Redesigning a nanobody against a grass phosphotransfer protein

The target was a histidine-containing phosphotransfer protein from the grass family, Poaceae: MDAANQLTALLNNMFATGLLDEQFQQLQMLQDPSAPDFVSEVVTLFCQDGERIIGELAKLLEKPTVDFDRVDAFVHQLKGSSASVGAQKVKNTCVQFREVCQLKSRDGCLKTLDLVRTEFYDLRGKFQTMLQLEKHIQGFK

The starting binder was a nanobody (VHH): QLQLVESGGGLVQAGGSMRLSCAASRNIEEFIIGWHRQAPGKQRELVAKIYGDSTGYADSVKGRFTISRDNTKNTVYLQMNSLKVEDTAVYYCAAFDLGGIRMYWGQGTQVTVSS

The site was mostly helical. Target residues L27, L30, F38, V42, L45 and F46 offered a hydrophobic surface, accompanied by polar Q23 and Q26, acidic D32 and E41, and small G80, S81 and S84. The nanobody met it with its three binding loops, chiefly CDR3, and part of its framework. Numbering is sequential along each chain and follows no antibody scheme.

All structures and binding outcomes here are predictions, with no experimental measurements behind them. A script chose the changes, making each variant from the best binder so far, the incumbent.

1. The first variant combined E30→D, D97→N and L98→I. Binder L98 lay against target V42 and L45, while the other two had no lasting contacts. The variant underperformed the starting design in silico. It could not be placed reliably on the target, and the loss could not be assigned to any one change.

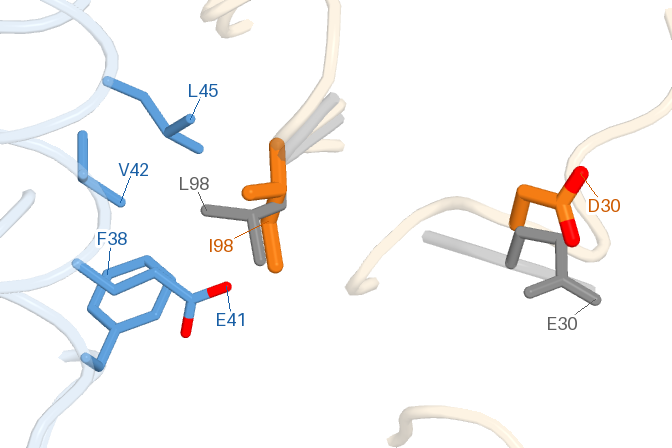
L98→I and E30→D with target F38, E41, V42 and L45; in close-ups, old side chains are gray, new ones orange and target residues blue. Each close-up shows one of several predicted models, with close polar atoms joined by dashes; only those that persist from model to model count as bonds in the text.

2. R102→L replaced a CDR3 arginine that rested on target G80. This was predicted to diminish binding. No dependable pose emerged, so the contacts could not explain why trading a charged side chain for a hydrophobic one hurt.

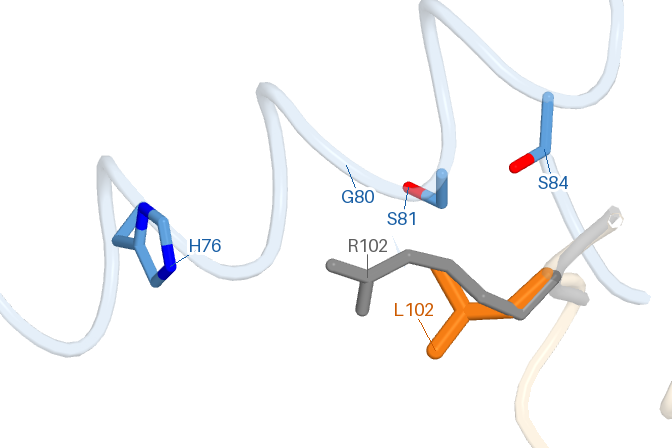
R102→L with target H76, G80, S81 and S84.

3. K49→H came with M103→S. Binder K49 had a salt bridge to target D32 and a hydrogen bond to the backbone of target L30, while binder M103 touched target S84 and hydrogen-bonded to it through its own backbone. The modelled interaction got much weaker, and the pose was uncertain. Histidine, shorter and mostly neutral, may have lost the salt bridge, and serine offered little to pack with, but the two effects were not separated.

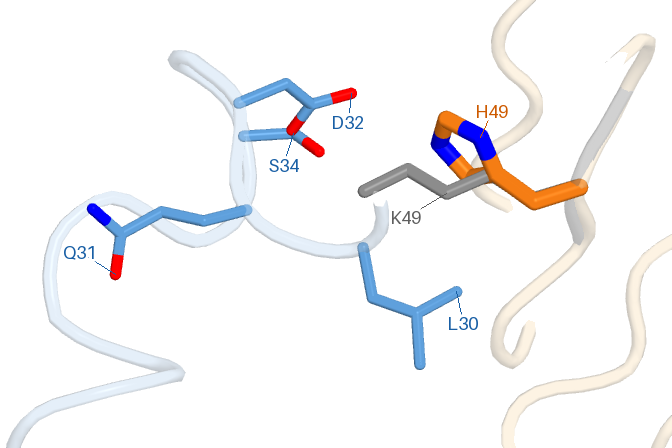
K49→H, with the variant laid onto the earlier design's pose, beside target L30, Q31, D32 and S34.

4. I32→A and F96→L altered two binder residues that shared target F38 as a partner. F96, in CDR3, also met target L27, L30 and V42. The variant was predicted to bind far more weakly and had no clear placement. Shrinking both side chains may have left the hydrophobic patch poorly covered.

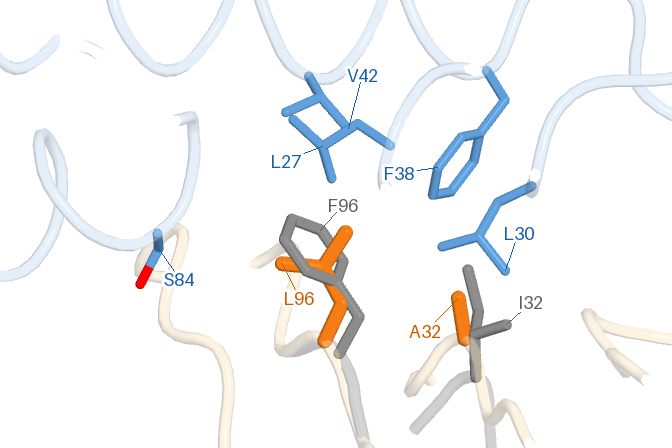
F96→L and I32→A with target L27, L30, F38, V42 and S84.

5. F96→N put a small amide in place of the ring that contacted target L27, L30, F38 and V42. It underperformed in silico. The nanobody adopted a different pose, with its N96 against the target's Q96, outside the original site. A polar side chain was probably a poor match for the hydrophobic patch.

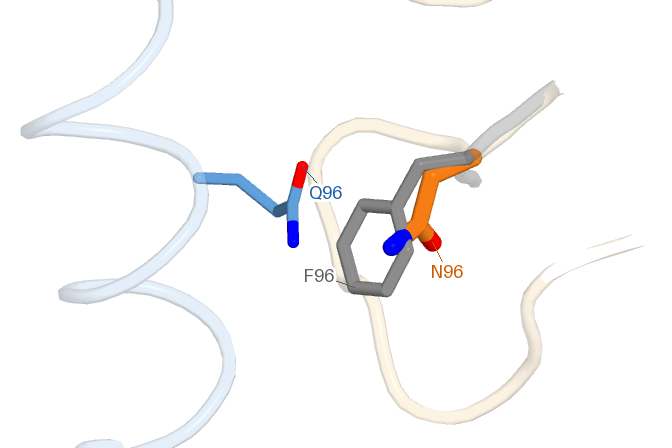
F96→N beside target Q96, with the old binder laid onto the new pose.

6. I101→F introduced an aromatic ring where a CDR3 isoleucine sat against target L45, F46 and S81. The change was predicted to destabilize the complex severely, and no reliable pose was found. Both residues are hydrophobic, so size or shape was the likely problem.

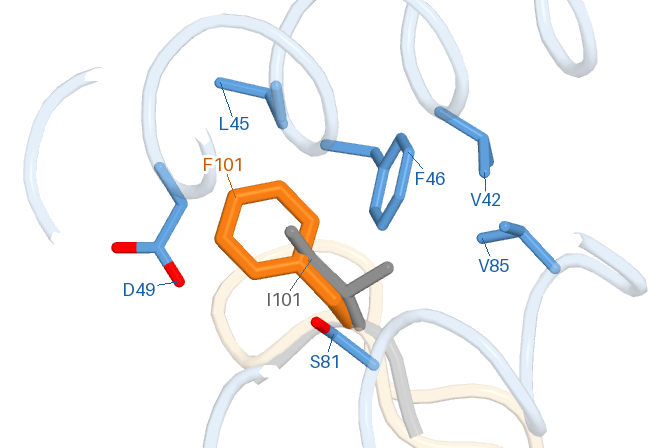
I101→F with target V42, L45, F46, D49, S81 and V85.

7. I101→Q offered a polar side chain to the same target residues, L45, F46 and S81. Predicted binding fell sharply, again without a settled pose. Burying an amide can be costly, and together with variant 6 this suggested a spot suited to something both compact and hydrophobic.

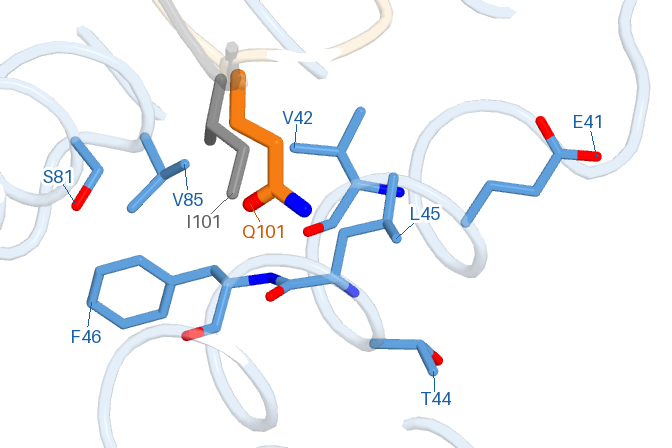
I101→Q, with the variant laid onto the earlier design's pose, among target residues including L45, F46 and S81.

8. D53→G removed a CDR2 side chain that had no persistent contact with the target. The modelled interaction was essentially unchanged, and the starting design remained the incumbent. Glycine found no partner either, which probably explains the indifference.

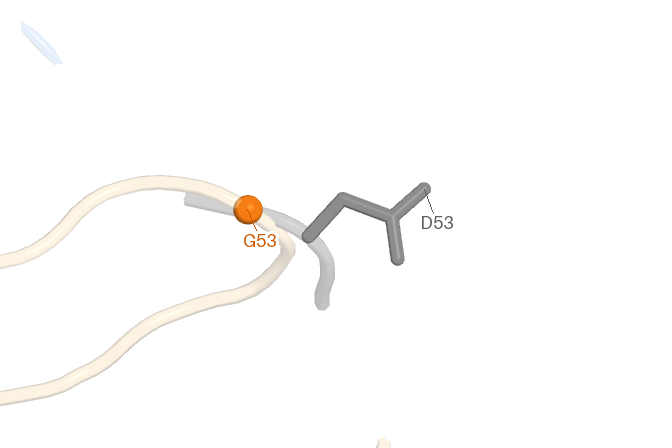
D53→G, with no target residue near enough to be drawn.

9. L98→K and M103→F changed two CDR3 residues, the first touching target V42 and L45 and the second target S84. The variant was predicted to bind far more tightly and became the incumbent. Binder K98 formed a salt bridge with target E41 and lay along E41 and L45, a natural role for a charge on a long hydrocarbon stem. Binder F103 kept the S84 interactions and also reached target Q23, Q26, L27 and L30. Elsewhere, the backbone of binder I101 gained a hydrogen bond to target S84, and binder L46 lost contact with target L30. The charge pair and broader packing plausibly both helped, though neither change was tested alone.

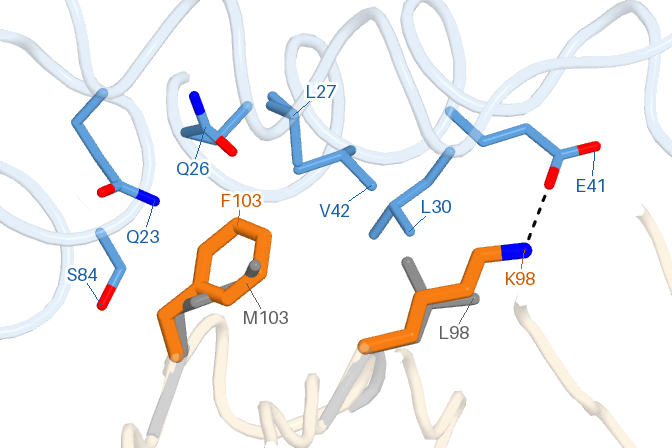
M103→F and L98→K with target Q23, Q26, L27, L30, E41, V42 and S84.

10. S54→N was paired with I101→F. In the incumbent, binder S54 hydrogen-bonded to target S34, and binder I101 engaged target L45, F46, S81 and S84. The pair underperformed badly in silico, leaving the pose unresolved. Given variant 6, the ring was the likelier cause, although S54→N may have contributed.

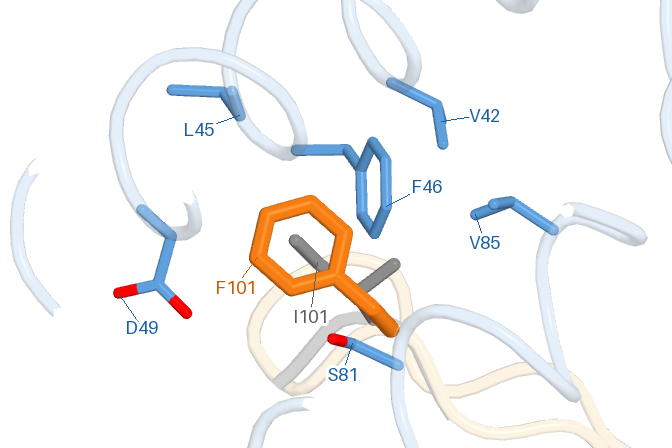
I101→F with target V42, L45, F46, D49, S81 and V85.

11. F96→T, R102→H and F103→S came together. Binder F96 covered the hydrophobic patch, R102 touched target G80, and F103 spanned target Q23, Q26, L27, L30 and S84. The set was predicted to diminish binding greatly and gave no trustworthy pose. Replacing two rings with small polar groups probably removed much of the packing, but the individual costs remained unknown.

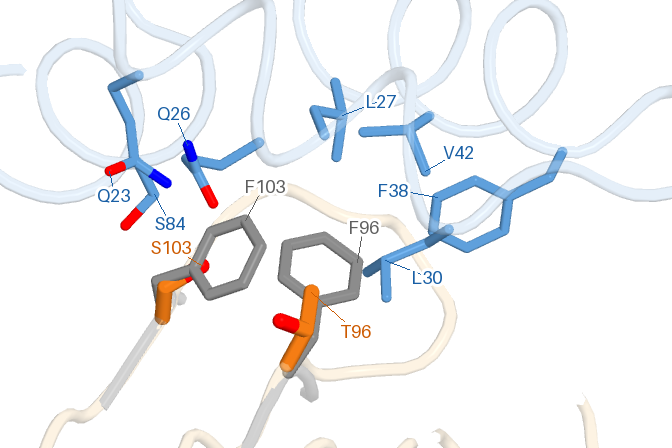
F103→S and F96→T, with the variant laid onto the earlier design's pose, beside target Q23, Q26, L27, L30, F38, V42 and S84.

12. I32→V, K49→G and F103→L changed three binder residues that all touched target L30. Among their other target partners were F38, D32 and S84, respectively. The modelled interaction became far weaker, with no convincing placement. Glycine could not make the salt bridge and the other two side chains were smaller, so several losses may have added up.

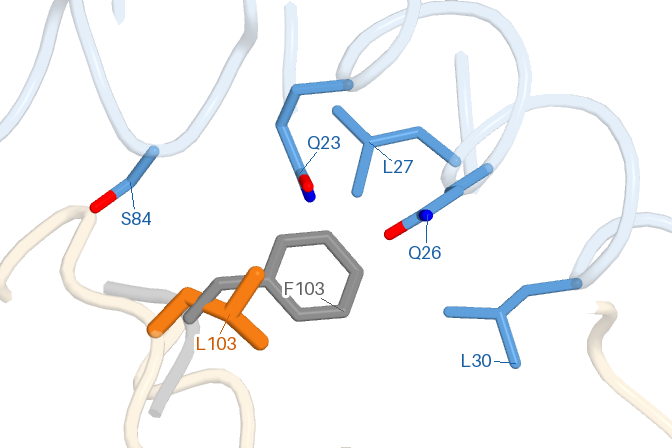
F103→L with target Q23, Q26, L27, L30 and S84.

13. G56→S added a hydroxyl-bearing side chain at a CDR2 position with no regular target contact. It was predicted to boost binding and was carried forward. Binder S56 only grazed target D32, while framework W105 gained a hydrogen bond to target Q23. These polar contacts may have helped, though so light a touch explains the gain only in part.

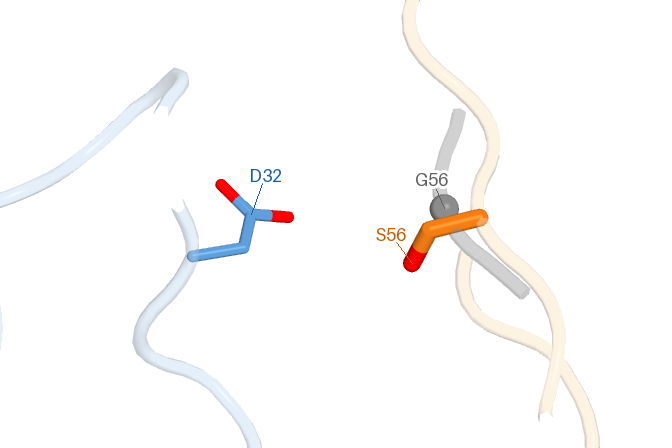
G56→S with target D32.

14. R102→L was tried again, now in a binder carrying K98, F103 and S56, whose arginine still rested on target G80. Predicted binding stayed about level, and the incumbent was retained. Leucine made the same contact. The contrast with variant 2 suggested that the reinforced interface tolerated this swap better.

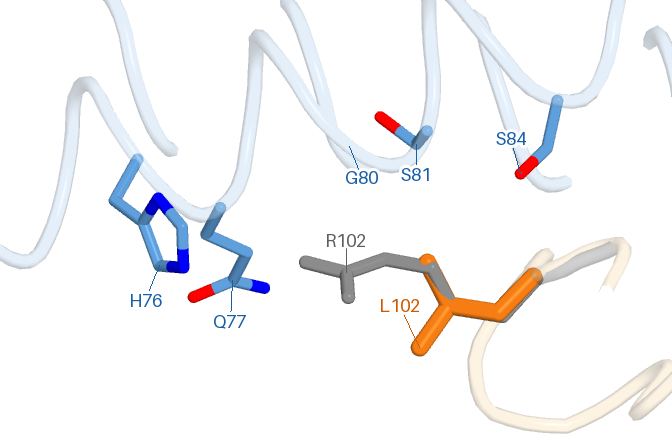
R102→L with target H76, Q77, G80, S81 and S84.

15. G99→P and G100→K accompanied R102→L. Neither CDR3 glycine had a stable contact, and the arginine touched target G80. This variant outperformed the incumbent in silico and replaced it. Binder P99 had no steady partner, K100 just brushed target S81, and L102 sat on target G80. Binder K98 stopped packing against target E41 but kept the salt bridge. These contacts did not account for the gain. Since R102→L alone had been neutral on this incumbent, replacing the flexible glycines may have helped hold the loop in its binding shape.

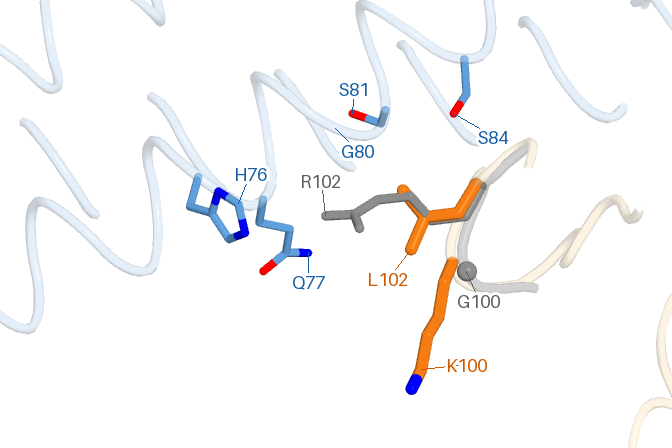
R102→L and G100→K with target H76, Q77, G80, S81 and S84.

The best design overall was variant 15: QLQLVESGGGLVQAGGSMRLSCAASRNIEEFIIGWHRQAPGKQRELVAKIYGDSTSYADSVKGRFTISRDNTKNTVYLQMNSLKVEDTAVYYCAAFDKPKILFYWGQGTQVTVSS

It carried G56→S, L98→K, G99→P, G100→K, R102→L and M103→F, and was predicted to bind far more tightly than the starting nanobody. Its interface was modelled with confidence and included a hydrogen bond from binder S56 to target D32.

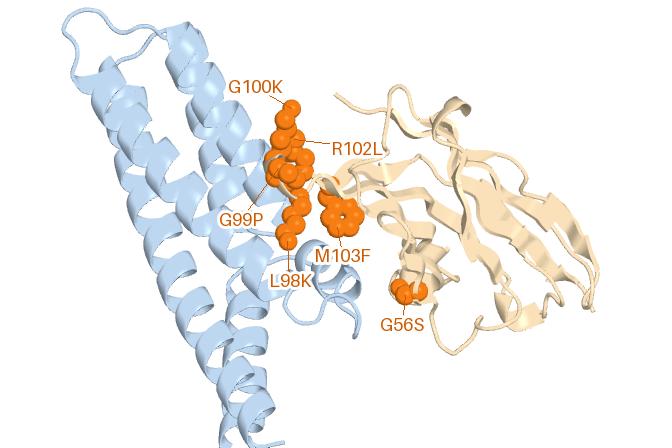
The final complex, with the target pale blue, the binder pale orange and side chains that differ from the start as orange spheres.

For this target, the predictions favor a hydrophobic CDR3 core. That means an aromatic ring at binder position 96 over target L27, L30, F38 and V42, another at 103 reaching from target Q23 to S84, and a compact aliphatic residue at 101 against target L45 and F46. Around the core, they favor lysines at binder positions 49 and 98 to pair with target D32 and E41, and a serine at 56 near target D32. The best design also kept binder I32 against target F38, held target Q23, Q25 and Q26 through framework hydrogen bonds, and had a possibly stiffer loop at 99 and 100. Support for the choices at binder positions 32, 49, 98, 99, 100 and 103 came only from contacts and combined changes.

The predictions argue against a polar residue at binder position 96, a bulky or polar one at 101, and combinations that shrink the core side chains or remove K49. Position 102 appears to accept leucine, but only where the rest of the interface is well supported.